The target is the phosphohistidine phosphatase SixA from Commensalibacter.

Target sequence: MSSNAPLTLFILRHGKASDQANTDFDRPLTSRGQQQAIEKGLLLKQRTSSINTILCSEALRTRETLKYLNLDLKQTQIITDKELYLCDPETLLMQIQQVQHAKSILLIGHNPGLHQFAYDLLSRNQSAQDQTIDALSVSFPTCALAEFQFYCKSWSDIRWHQGTLISYHE

Starting minibinder sequence: MLTDEENLKVLKQSLRTPIYIPDEFKEEIENKFGKDVLKFENLTDEEQLETAKIYLEEHKKYDF

All structures and binding outcomes described here are computational predictions, and none was measured in an assay.

The first mutant combined Y20->S, D63->Y and F64->E. Following these swaps, the modelled complex was less stable than that of its parent, the starting design, which was kept. Binder Y20 had rested on target P112 and H115, binder D63 had formed a salt bridge with target R27, and binder F64 had lain against target N111 and P112. The mutant could not be placed reliably, and no single swap could be blamed.

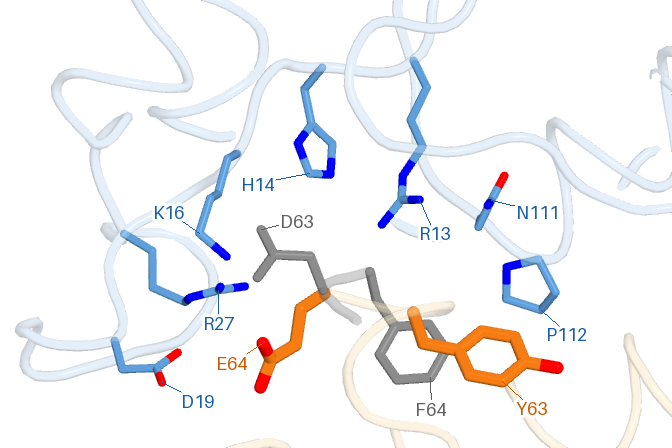
Binder swaps F64->E and D63->Y near target R13, R27, N111 and P112, with old side chains in gray, new ones in orange and target residues in blue. The close-ups each come from a single predicted structure, whose polar contacts are dashed; the text counts only contacts that most of the models share.

Carrying E6->F in the binder's first helix, the predicted complex appeared less stable than the parent, and the swap was dropped. The glutamate had only grazed target Y85 and L86. The mutant's binding mode was uncertain, so contacts did not explain the loss.

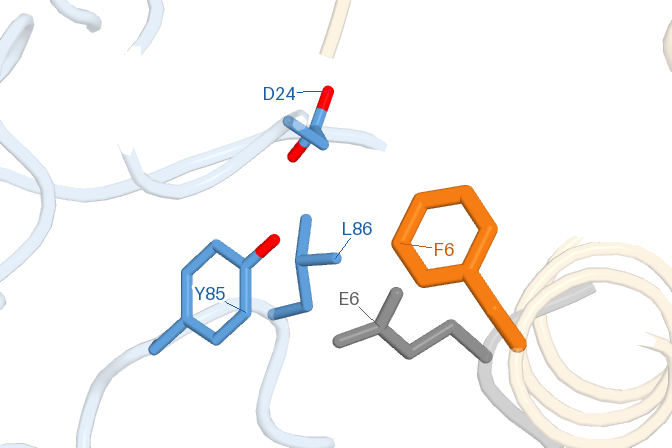
Binder swap E6->F beside target D24, Y85 and L86.

Predicted binding, given T17->M in the loop after that helix, rose sharply. The threonine had touched and hydrogen-bonded to target Q116, whereas methionine reached across target H115, Q116 and Y119. Covering this helical surface with a long, flexible, nonpolar side chain probably outweighed the lost hydrogen bond. This mutant became the parent.

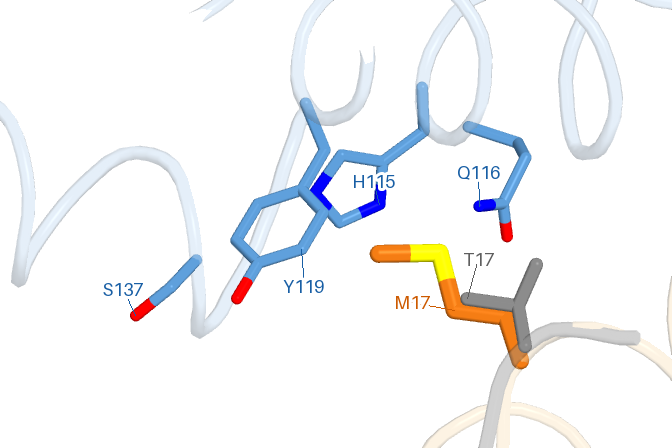
Binder swap T17->M with target H115, Q116 and Y119.

Following I19->V and F40->L, the computed complex was about equally stable, and the parent was retained. Both isoleucine and valine at binder position 19 merely brushed target H115 and V138, and neither residue at position 40 made lasting contact. A hydrogen bond from binder Q13 to the backbone of target G113 disappeared without evident cost.

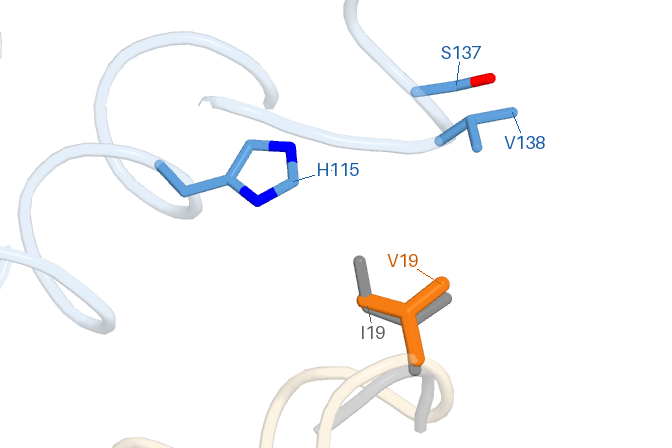
Binder swap I19->V near target H115, S137 and V138.

Carrying V10->P, Q13->M and D63->T, the modelled complex appeared far less stable than the parent and had no dependable geometry. Binder V10 had touched target L86, while binder Q13 had hydrogen-bonded to the backbone of target L86, C87 and G113. Methionine cannot replace those bonds, proline tends to break helices, and threonine lacks the charge that paired with target R27. Any of these could have contributed, and none was kept.

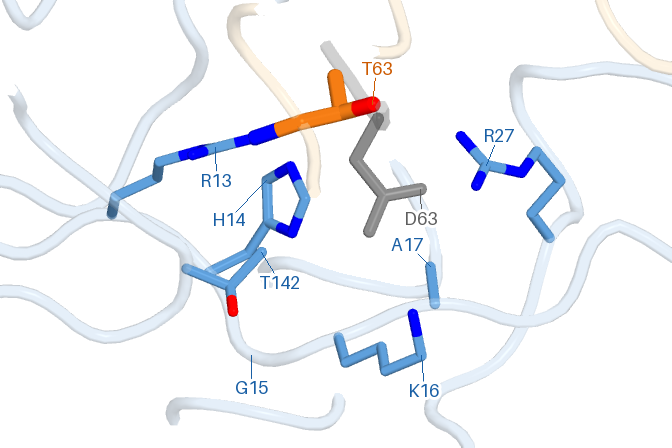
Binder swap D63->T among target R13, A17, R27 and T142.

Given V10->L and M17->T, predicted binding dropped steeply, and the parent stayed. Leucine at binder position 10 met target L86 just as valine had. Threonine at position 17 regained its hydrogen bond to target Q116 but gave up the packing across H115, Q116 and Y119. The earlier single swap suggested that this reversal accounted for much of the loss.

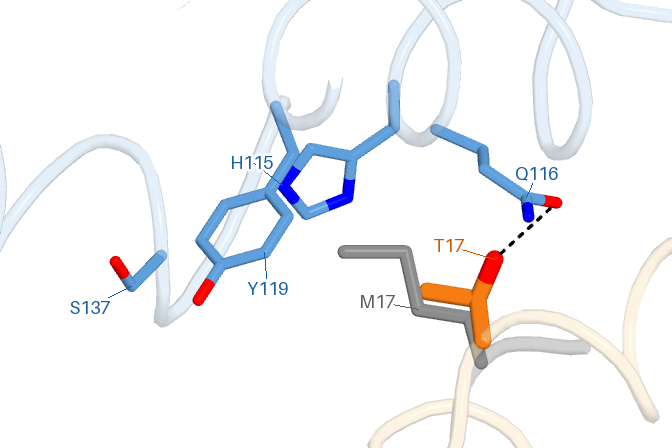
Binder swap M17->T beside target H115, Q116 and Y119.

Following E6->M and K9->V, the predicted complex was about as stable as before, and neither swap was adopted. Binder M6 settled against target L86, where the glutamate had made only glancing contact with neighbouring Y85. Binder position 9 stayed at the fringe of the interface with either side chain. Making this edge of the helix more hydrophobic seemed to bring no net benefit.

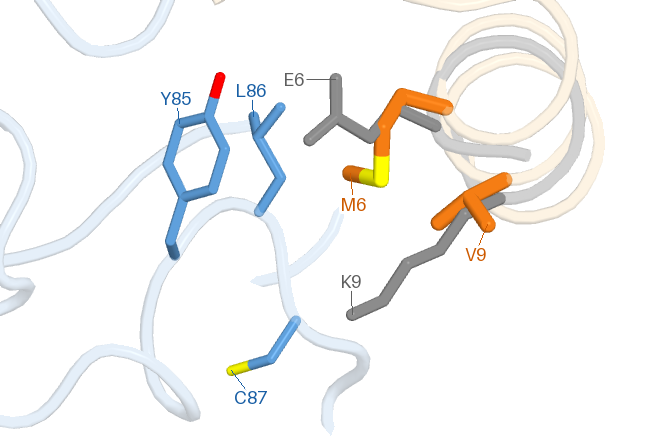
Binder swaps E6->M and K9->V with target Y85, L86 and C87.

With E6->K, R16->G and Y20->R, the computed complex appeared much less stable than the parent, which was kept. Binder R16 had leaned on target P89 and formed a salt bridge with target E90, both impossible for glycine. Binder Y20 had combined ring packing with hydrogen bonds to target N111 and H115. Losing either set of contacts could have mattered, although the mutant's placement was too uncertain to tell.

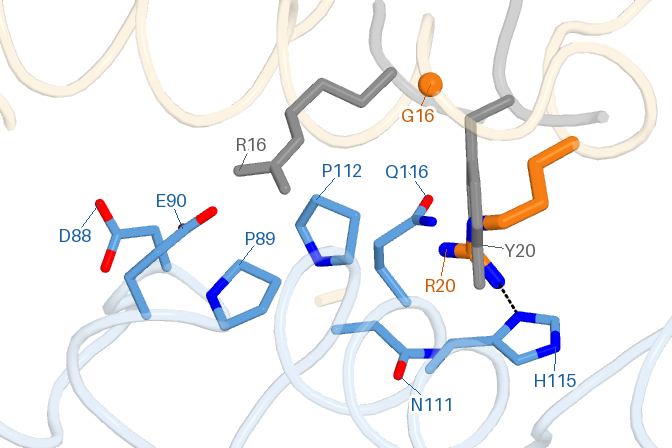
Binder swaps Y20->R and R16->G near target P89, E90, N111, P112 and H115.

Modelled binding, given M17->T, I19->A and D45->E, dropped, and the mutant was set aside. Binder position 17 again traded broad packing for a hydrogen bond to target Q116, the likeliest cause. Binder A19 had no persistent contact, nor did either residue at position 45. New packing of binder K9 on target C87 and binder V10 on target P112 did not make up the difference.

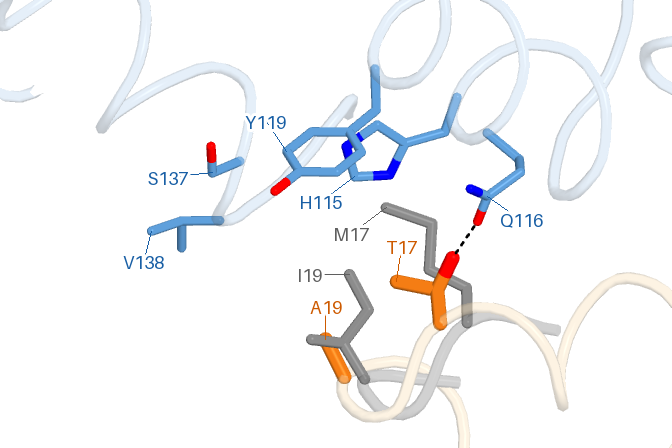
Binder swaps M17->T and I19->A with target H115, Q116, Y119 and V138.

Following V10->A, D63->E and F64->A, the predicted complex was far less stable and lacked a well-defined arrangement, so the parent stood. The alanines removed most of the side chains that had contacted target L86, N111 and P112. Glutamate preserved the charge at binder position 63, which was evidently not enough, but the individual effects could not be separated.

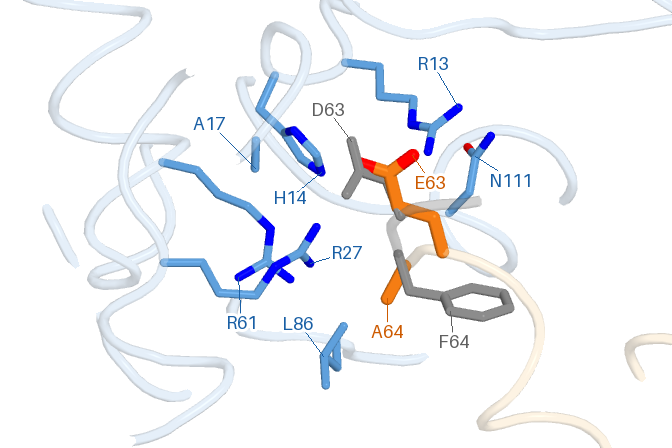
Binder swaps D63->E and F64->A among target R13, H14, R27, R61 and N111.

Carrying E6->D, D63->L and F64->M, the modelled complex appeared about as stable as the parent and did not replace it. The salt bridge to target R27 was lost, as were contacts of binder M1, but binder D6 and M64 both met target L86, and binder V10 reached target P112. The binder's last two residues still made backbone hydrogen bonds to target R13, H14 and R61, which may explain why these side chains were tolerated.

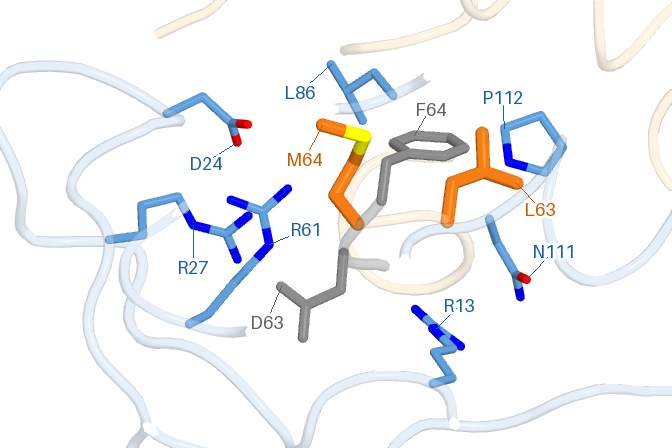
Binder swaps F64->M and D63->L near target R13, R27, R61 and L86.

Given Y20->T, D63->S and F64->Y, computed binding fell sharply, and the parent was unchanged. Threonine was probably too short to reproduce the contacts of binder Y20 with target N111, P112 and H115. However, the binder's tail also lost a charge and gained a ring hydroxyl, and no trustworthy structure was available to distinguish these effects.

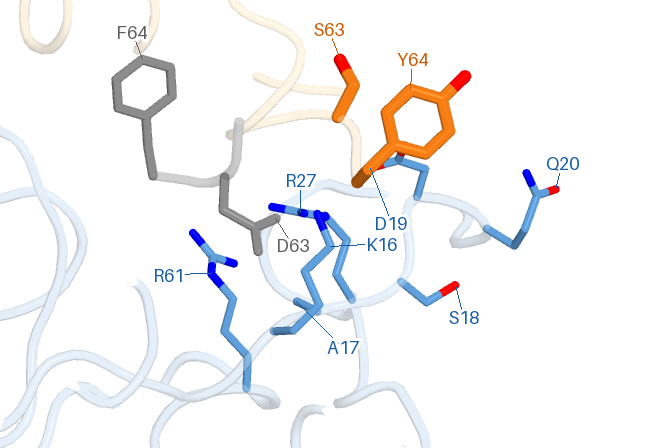
Binder swaps F64->Y and D63->S, with the mutant overlaid on the parent's pose, near target K16, A17, R27 and R61.

Following I19->M, the predicted complex was about equally stable, and the swap was not carried forward. Methionine lay against target H115 and V138, which isoleucine had only skimmed, and binder V10 picked up target P112. Unlike at binder position 17, extra nonpolar contact here brought no clear advantage.

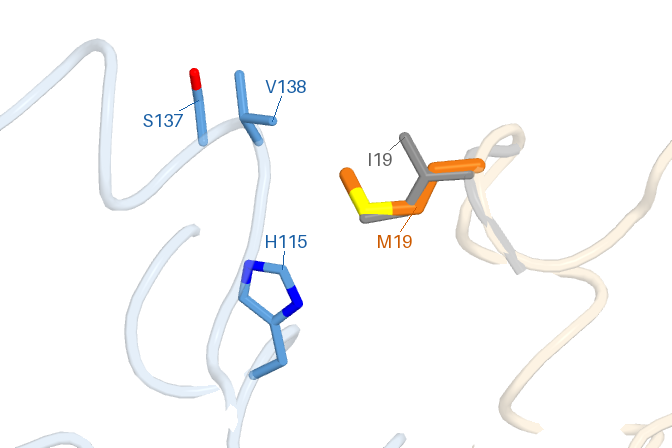
Binder swap I19->M beside target H115, S137 and V138.

Carrying Y20->N alone, the computed complex appeared far less stable than the parent, so tyrosine stayed. It had packed against target P112 and H115 while hydrogen-bonding to N111 and H115. Asparagine can also form hydrogen bonds but lacks the reach and the flat aromatic face that suit proline and histidine rings. That deficit probably explained the loss, although the mutant could not be positioned with confidence.

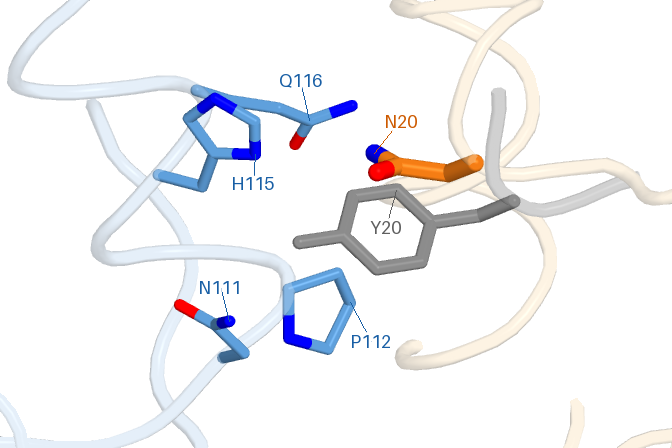
Binder swap Y20->N with target N111, P112 and H115.

Predicted binding, given M1->H and F64->Q, dropped greatly, and both swaps were discarded. Binder M1 had stretched over target A21, T23, D24 and R27, whereas histidine hardly reached that loop. Binder Q64 kept backbone hydrogen bonds to target H14 and R61 but lost the packing on N111 and P112. More polar side chains thus seemed to loosen both ends of the binder, with the share of each unknown.

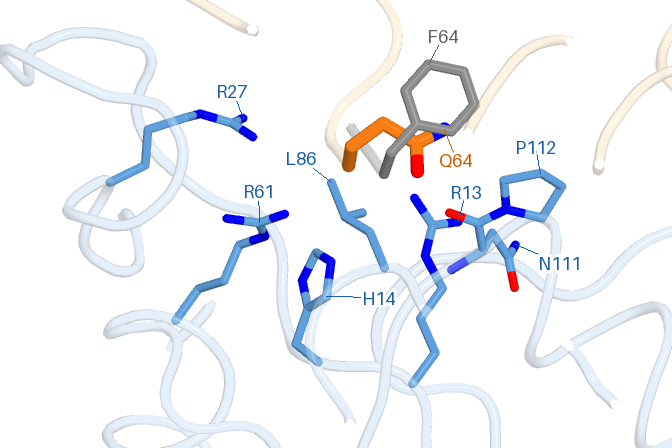
Binder swap F64->Q among target H14, R61, N111 and P112.

Following D63->L and F64->V, the modelled complex was more stable, and this mutant became the parent. Binder L63 kept the backbone hydrogen bond to target R13 and met target P112, while giving up the salt bridge. Binder V64 made only faint contact. Elsewhere, binder V10 gained target P112 and binder Q13 hydrogen-bonded to target D88. With so much lost at the tail, the contacts did not fully explain the gain.

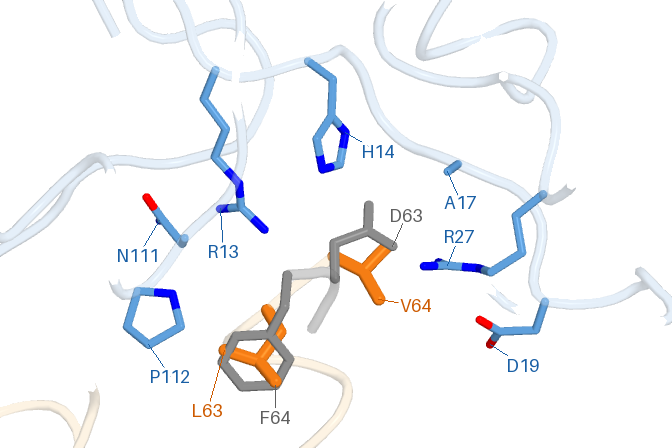
Binder swaps F64->V and D63->L, with the old binder overlaid on the new pose, near target R13, H14, R27 and P112.

Carrying L2->M, L63->N and V64->F, the predicted complex appeared more stable than the parent, and all three swaps were kept. Binder M2 touched target D24 as leucine had. Binder N63 hydrogen-bonded to the backbone of target A17 and contacted target K16 and T142, suggesting that a small neutral amide suited these loops. Binder F64 recovered its packing on target N111 and P112 and its backbone bonds to H14 and R61. Binder E6 also engaged target Y85, while binder M17 lost target Y119. No swap could be credited alone.

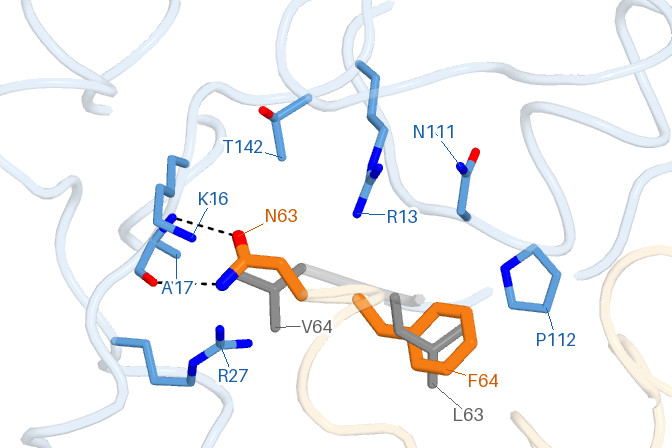
Binder swaps V64->F and L63->N with target K16, A17, N111, P112 and T142.

Given Y62->L, computed binding dropped steeply, and the parent was retained. Both residues made the same backbone hydrogen bond to target R13, and binder M17 even regained target Y119, so the contacts did not account for the result. The tyrosine may have helped to shape the binder's own tail.

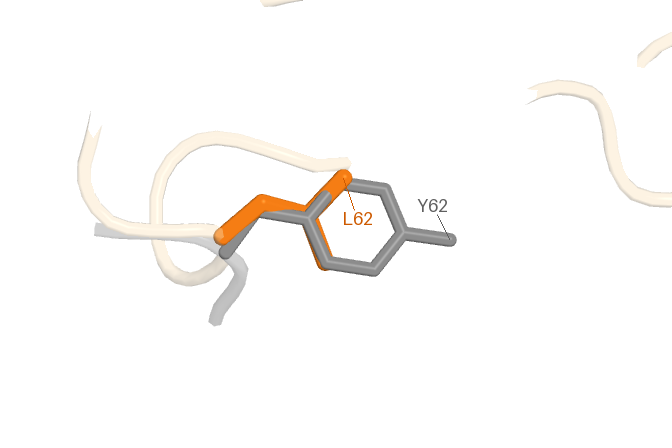
Binder swap Y62->L, with no target residue near enough to be drawn.

The best design overall differed from the start by L2->M, T17->M and D63->N. It was predicted to bind far better, and its interface was modelled with confidence.

Its sequence: MMTDEENLKVLKQSLRMPIYIPDEFKEEIENKFGKDVLKFENLTDEEQLETAKIYLEEHKKYNF

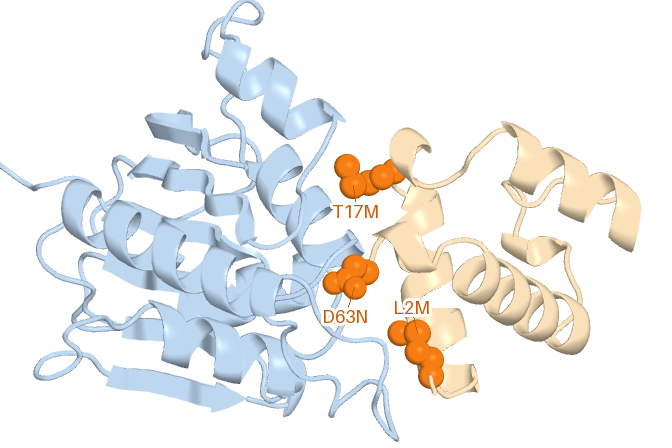
The whole final complex, with the target in pale blue, the binder in pale orange and the side chains that differ from the start as orange spheres.

The predictions favored a binder that covered the target surface from N111 to Q116, with methionine at binder position 17 and tyrosine at 20. Along the first helix, the best design used binder V10 against target L86 and P112, the amide of binder Q13 for bonds to the target backbone, and the positive charge of binder R16 opposite target E90, although none of these was varied alone. At the binder's ends, the favored combination was a nonpolar M1 on the loop around target D24, tyrosine at 62, a neutral amide at 63 and phenylalanine at 64, with the tail's backbone bonded to target R13, H14 and R61. The salt bridge to target R27 appeared dispensable, and binder L63 paired with V64 was a workable alternative. Binder position 19 tolerated valine or methionine.

The predictions argued against short polar residues at binder positions 17 and 20, leucine at 62 and phenylalanine at 6. Less certainly, because the swaps came in groups, they disfavored proline or glycine in the first helix and glutamate, glutamine, alanine or tyrosine at 64.